Interviewer: A glutamate ringed by hydrogen bonds from the antibody stands out on our target, a DUF86 domain-containing protein from an unclassified Sulfuricurvum.

The target sequence is: MYDEKNLIYIMTMLECSEKVWIYSGKYKTANDFIWADEQQPLNGVISLFIAIGEESKKIDQNLKQDISTQMDWASVAGIRDKISHDYRGIDEAILWNTIKRELVILKNALVEMVALINPSKEILDAFLDSPYYRHLGYLRQ

The starting antibody Fv is: VH: QVQLVQSGAEVKKPGASVKVSCKAFGYTFTKYYIHWVRQAPGQGLEWVGWINPNNGVTNYAQKFQGRVTMTRDTSISTAYMELSRLRSDDTAVYYCARYDIRITGADIWGQGTMVTVSS VL: DIQMTQSPSSVSASVGDRVTIACRASESVYYALNWYQQRPGKAPQLLIYAADDLQSGVPSRFSGSGSGTDFTLTINSLQPEDFATYYCQQNGYYPETFGGGTKLEIK

Folding the sequences together gives this model.
Amino acid sequence: MYDEKNLIYIMTMLECSEKVWIYSGKYKTANDFIWADEQQPLNGVISLFIAIGEESKKIDQNLKQDISTQMDWASVAGIRDKISHDYRGIDEAILWNTIKRELVILKNALVEMVALINPSKEILDAFLDSPYYRHLGYLRQ
Amino acid sequence: QVQLVQSGAEVKKPGASVKVSCKAFGYTFTKYYIHWVRQAPGQGLEWVGWINPNNGVTNYAQKFQGRVTMTRDTSISTAYMELSRLRSDDTAVYYCARYDIRITGADIWGQGTMVTVSS
Amino acid sequence: DIQMTQSPSSVSASVGDRVTIACRASESVYYALNWYQQRPGKAPQLLIYAADDLQSGVPSRFSGSGSGTDFTLTINSLQPEDFATYYCQQNGYYPETFGGGTKLEIK
Repeated sequence: MYDEKNLIYIMTMLECSEKVWIYSGKYKTANDFIWADEQQPLNGVISLFIAIGEESKKIDQNLKQDISTQMDWASVAGIRDKISHDYRGIDEAILWNTIKRELVILKNALVEMVALINPSKEILDAFLDSPYYRHLGYLRQ
Repeated sequence: QVQLVQSGAEVKKPGASVKVSCKAFGYTFTKYYIHWVRQAPGQGLEWVGWINPNNGVTNYAQKFQGRVTMTRDTSISTAYMELSRLRSDDTAVYYCARYDIRITGADIWGQGTMVTVSS
Repeated sequence: DIQMTQSPSSVSASVGDRVTIACRASESVYYALNWYQQRPGKAPQLLIYAADDLQSGVPSRFSGSGSGTDFTLTINSLQPEDFATYYCQQNGYYPETFGGGTKLEIK
């Protein structure tokens, strides 16, 4: 059985993922996104990737092991560093691929973890009714 | 070489159950999700759910929750979808598909299983 | 549930034509949009994933574009094997949902 304490880390990462897409979703190219609005959307997304990486380290290893065939959790923990190799550069291709594909893969893995934990409806609804997880209504059973 | 082979067509009465099988060939069965998608005659595609064959975890569309059960047998590389309390509007071709989570898409499809529910 | 609306529902075209098919989501699905082709009597086949990425083995005359709620599939220089039904599908939110399909017919 899986410890329900992991739900807070998983839900936080899912909410951060939704916000990455909200901040980036109206741009057609990585270049348009990176240079938009004095780089405020970019800086927001970088902060969200930091949070995703930090929360991922807190998830129990047994959950990671049970879906680890689909995720490189060391890469998730270092997701910000993959995108920004030094202070002067954003790897545009890695950034855009992360937003478009890698983050969807991570979301699917996190949704699988919620299913593995199999929380009661009462517990799940308590998370989904919180304003801190306002974009996660799709998890509601 | 890589393929999914489904069980044959079924005719059922309302209230019965059906169990469709989907056998994988030519790839490591436990490395890919199996999605189930149905198509009523002359209609579009409808997602039923998925199973991860590695650990048996499932996710079902809400409209099927309580009536569908997806399972697998890794020793014979076979996924199953069982739909209970059948209704006439469950008449459809049921597809299994290999879903590559890395591209978030179903790249290999079974041939489909026609399930006919008639009173 | 996120409704996916395709337009047109059918289109007649000739070999060599350029065709565009639109798909609109009732809520943003960001980039989580696939395109499938289904030939008569056959299972669907994946063409495009992540809105604009071409699946391996799919001819380069197929392309996808869009993000958020508005997406387009374009087929340049139609070939005889392209006459089929095309479905968009969002996979960003459960339940995953398909568009109603666009039937591409030979003129």

How do they meet?

Designer: VH surrounds that glutamate, Glu112, while VL lies against helices bearing Trp21, Trp96 and Lys107. Antibody residues are marked VH or VL, the rest are the target's, and numbering is sequential along each chain. All structures and binding outcomes here are computational estimates, and none has been measured.

Interviewer: What does VH Tyr33Phe do to the starting design, our parent sequence?

Designer: Predicted affinity falls sharply. In CDR-H1, the tyrosine hydrogen-bonds to Glu112. Phenylalanine keeps the ring but lacks the hydroxyl, and no reliable complex emerges, which suggests that this bond is an anchor.

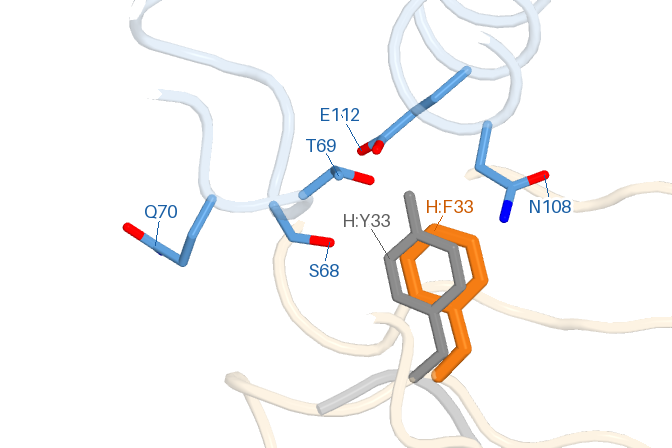
VH Tyr33Phe is shown near Asn108 and Glu112, with the old side chain gray, the new one orange and target residues blue. Here and below, any dashes link polar atoms that lie close in one sampled model; the discussion ignores those that don't recur across predictions.

Interviewer: And VH Lys31Asp, in the same loop?

Designer: Computed binding is essentially unchanged. Lysine only grazes Gln70 and aspartate finds no lasting partner, so the charge seems to matter little. The parent sequence stays.

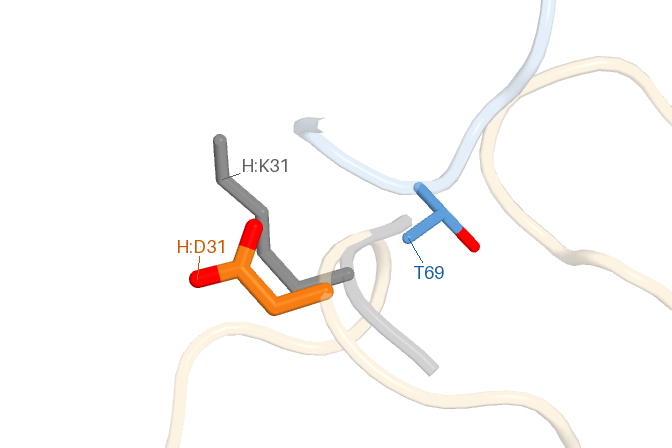
VH Lys31Asp is shown beside target Thr69.

Interviewer: How about VL Tyr30Gly?

Designer: It is expected to be a much weaker binder. This CDR-L1 ring rests against Trp21 and Ile22, and without it the model cannot place the antibody with confidence. Glycine removes that hydrophobic cover and may also loosen the loop.

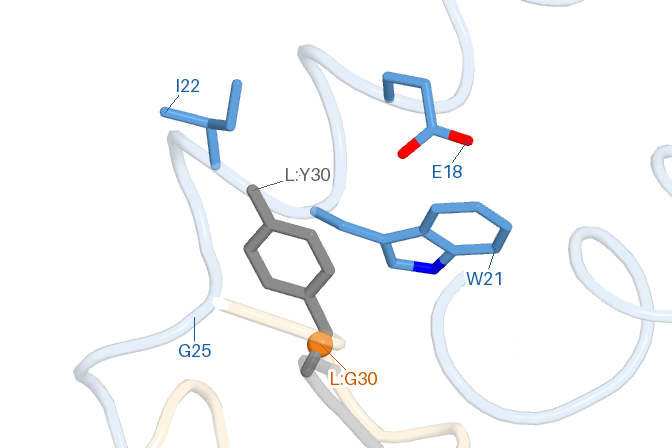
VL Tyr30Gly is shown with target Trp21, Ile22 and Gly25.

Interviewer: What happens with VL Gly92Asp?

Designer: Computed binding drops steeply. The glycine, in CDR-L3, hydrogen-bonds to Lys107 through its backbone. Aspartate might seem a natural partner for lysine, yet the variant has no convincing bound arrangement. Perhaps a side chain crowds the site or distorts the backbone.

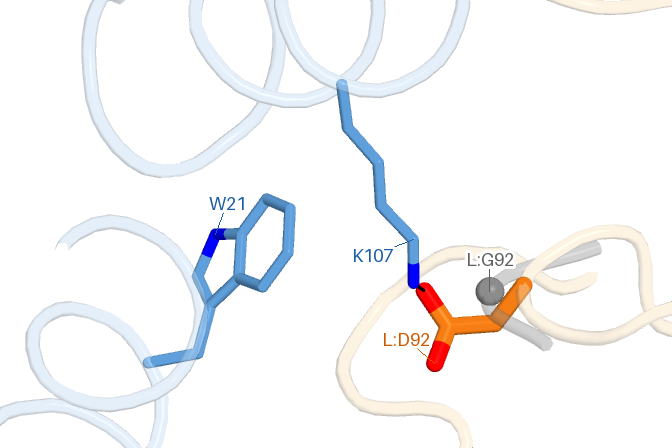
VL Gly92Asp is shown near target Trp21 and Lys107.

Interviewer: And the pair VH Lys31Tyr + VL Tyr93Pro?

Designer: It underperforms badly in silico. VH Lys31 merely brushes Gln70, whereas VL Tyr93, in CDR-L3, hydrogen-bonds to Glu18 and lies against it and Tyr138. The new contacts cannot be modelled reliably. Proline is the likelier culprit, but the two mutations aren't separated.

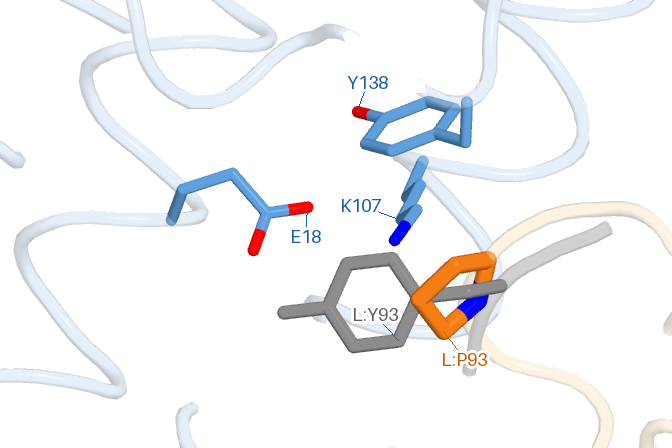
VL Tyr93Pro is shown with target Glu18, Lys107 and Tyr138.

Interviewer: What about VL Tyr31Trp?

Designer: Predicted affinity rises greatly, and this becomes the parent sequence. The CDR-L1 tyrosine hydrogen-bonds to the backbone of Ser24 and Tyr27 while nestling against Trp96, Ile99 and Lys100. Tryptophan keeps the packing but gives up those bonds, and VL Tyr30 loses touch with Ile22. The larger ring probably fills this mostly hydrophobic pocket well enough to outweigh the losses.

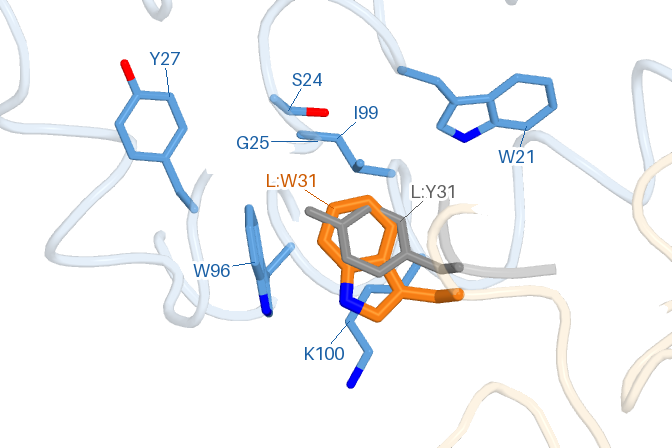
VL Tyr31Trp is shown among target Ser24, Tyr27, Trp96, Ile99 and Lys100.

Interviewer: How does VH Asn52Ser + VL Trp31Leu compare with that?

Designer: It is predicted to diminish binding severely. The CDR-H2 asparagine hydrogen-bonds to Glu112, and the tryptophan occupies the Trp96 pocket. With both shortened, no dependable complex appears. Serine may fall short of the glutamate, leucine may underfill the pocket, or both.

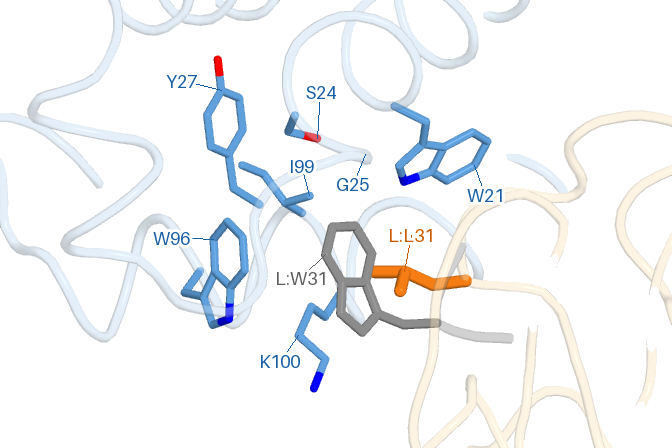
VL Trp31Leu is shown with target Trp96, Ile99 and Lys100.

Interviewer: And VH Lys31Asp + VH Asn54Tyr?

Designer: That pair outperforms the parent sequence in silico, and both mutations carry forward. In CDR-H2, the asparagine only skims Gln65, Asp66 and Ile67. Tyrosine lies across Asp66, Ile67 and Thr69 and hydrogen-bonds to the Gln65 backbone. Elsewhere, VL Asp53 gains packing against Arg101. VH position 31 trades faint contact with Ser68 and Gln70 for faint contact with Thr69 and Gln70. Since that mutation alone is neutral in the starting design, the tyrosine probably supplies the gain.

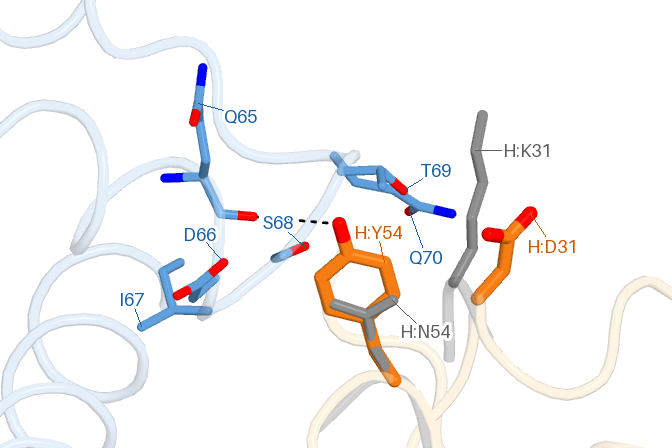
VH Lys31Asp + VH Asn54Tyr is shown along the target stretch from Gln65 to Gln70.

Interviewer: What does VH Tyr54Lys do?

Designer: Computed binding goes down. Lysine hydrogen-bonds to the backbone of Gln65 and Ile67 and still meets Thr69, but loses the packing against Asp66 and Ile67. Nearby, VH Tyr33 gains packing with Glu112 and VH Asn55 with Leu116, while VH Val57 leaves Glu112. Extra hydrogen bonding apparently cannot replace the ring.

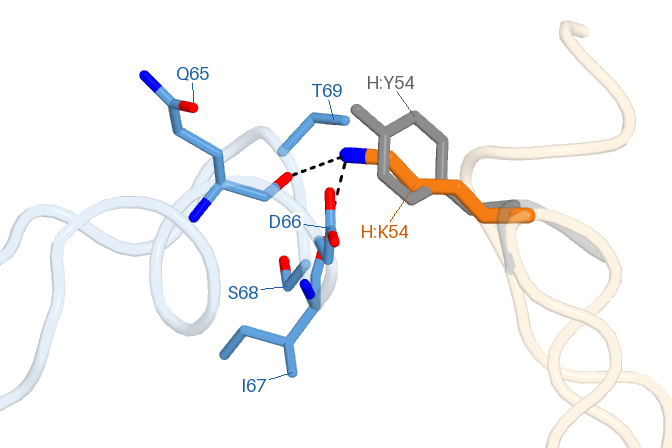
VH Tyr54Lys is shown with target Gln65, Asp66, Ile67 and Thr69.

Interviewer: And VH Tyr54Phe?

Designer: Predicted affinity holds about level, so tyrosine stays. Phenylalanine loses the Gln65 bond but still covers Asp66, Ile67 and Thr69. Here the ring seems to do the work, whereas the same mutation at VH position 33 points to the hydroxyl.

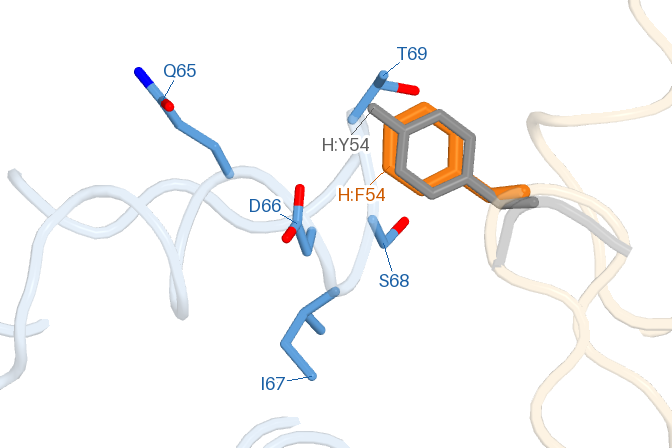
VH Tyr54Phe is shown against target Gln65 through Thr69.

Interviewer: How does VL Trp31Asp fare?

Designer: A far weaker binder is expected. Tryptophan contacts Trp21, Trp96, Ile99 and Lys100 in the parent sequence, while the variant has no trustworthy placement. A small, charged group probably leaves the pocket unfilled and is costly to bury, even beside a lysine.

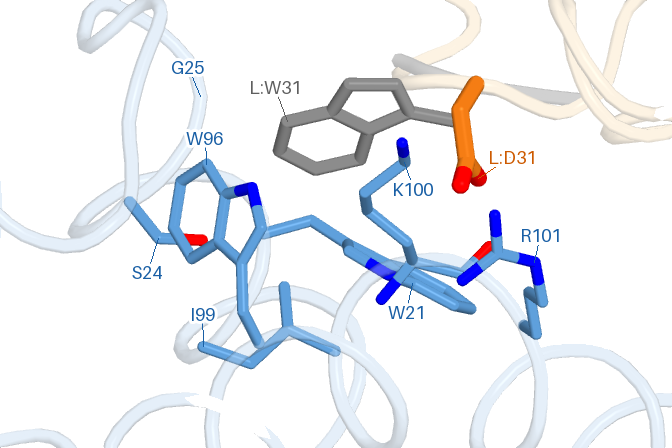
VL Trp31Asp is laid onto the parent sequence's pose, among target Trp21, Trp96, Ile99 and Lys100.

Interviewer: What about VL Glu96Phe?

Designer: It is predicted to boost binding and joins the parent sequence. This CDR-L3 glutamate has no stable target contact, and phenylalanine only brushes Asn108, although VH Tyr33 gains packing against Glu112. Those contacts hardly explain the result, so the effect may be indirect.

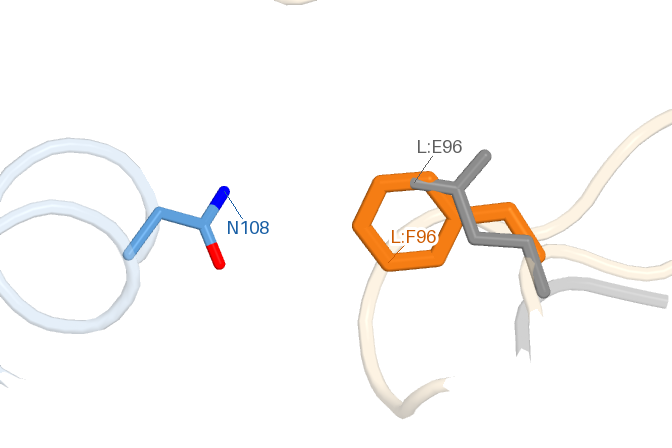
VL Glu96Phe is shown near target Asn108.

Interviewer: And VH Val57Tyr?

Designer: Predicted affinity plunges. In CDR-H2, valine sits against Glu112 and Leu116. Tyrosine keeps Leu116 but meets Asp66 in place of Glu112. VH Asn52 loses its packing with Glu112, VH Asn55 its hydrogen bond to that glutamate, and VH Tyr54 its bond to Gln65. The added bulk seems to unseat the loop.

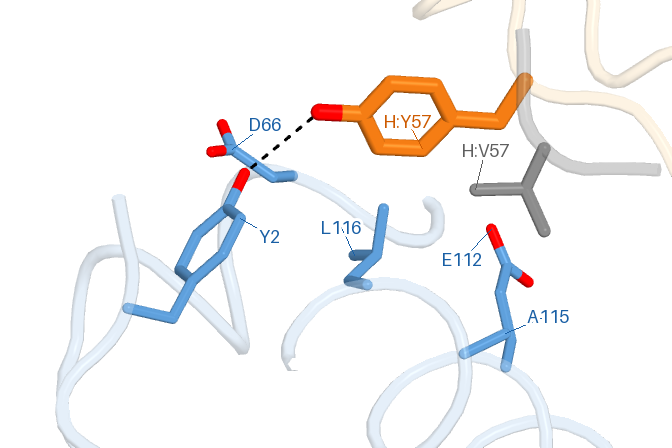
VH Val57Tyr is shown with target Asp66, Glu112 and Leu116.

Interviewer: What does VL Tyr93Leu do?

Designer: It underperforms by a wide margin in silico. Tyrosine hydrogen-bonds to Glu18 and fits against Glu18, Lys107 and Tyr138, whereas leucine retains only Tyr138. VH Tyr33 and VH Trp50 also lose packing with Glu112. A purely hydrophobic side chain appears insufficient for this partly charged patch.

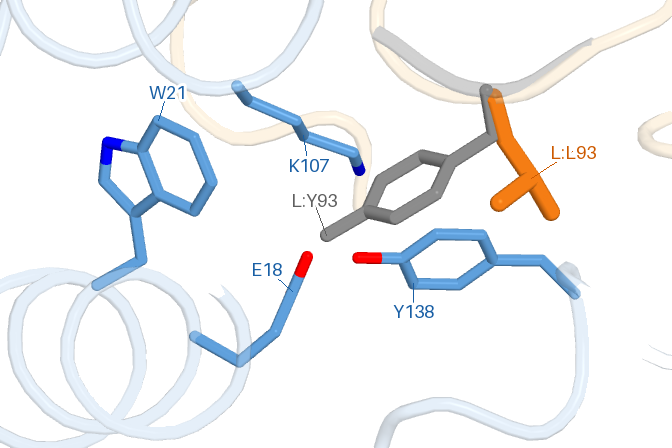
VL Tyr93Leu is shown among target Glu18, Lys107 and Tyr138.

Interviewer: Which design ranks best overall?

Designer: The one carrying VH Lys31Asp + VH Asn54Tyr + VL Tyr31Trp + VL Glu96Phe, which is expected to be a much stronger binder than the start.

Its sequence is: VH: QVQLVQSGAEVKKPGASVKVSCKAFGYTFTDYYIHWVRQAPGQGLEWVGWINPYNGVTNYAQKFQGRVTMTRDTSISTAYMELSRLRSDDTAVYYCARYDIRITGADIWGQGTMVTVSS VL: DIQMTQSPSSVSASVGDRVTIACRASESVYWALNWYQQRPGKAPQLLIYAADDLQSGVPSRFSGSGSGTDFTLTINSLQPEDFATYYCQQNGYYPFTFGGGTKLEIK

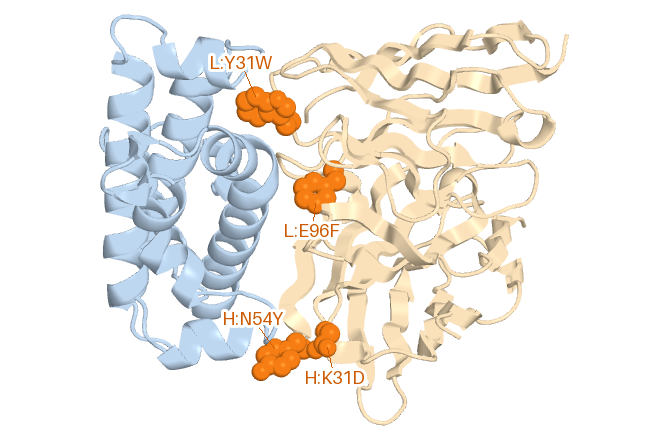
The whole final complex is shown with the target pale blue, the binder pale orange and the side chains that differ from the start as orange spheres.

Interviewer: So what does this target want from a binder?

Designer: The predictions favor hydrogen-bond donors facing its glutamates: tyrosine at VH 33 for Glu112, accompanied by VH Asn52 and VH Asn55, and tyrosine at VL 93 for Glu18. They favor aromatic packing elsewhere, with tryptophan at VL 31 in the Trp96 pocket, tyrosine at VL 30 against Trp21, and tyrosine or phenylalanine at VH 54 across Asp66 to Thr69. Phenylalanine is also preferred to glutamate at VL 96, for less clear reasons.

Some positions appear to need compact residues, namely glycine at VL 92 and valine at VH 57. The predictions argue against aspartate at the former and a bulky ring at the latter, against removing the hydroxyls that face the glutamates, and against trading the contacting rings for small or charged side chains.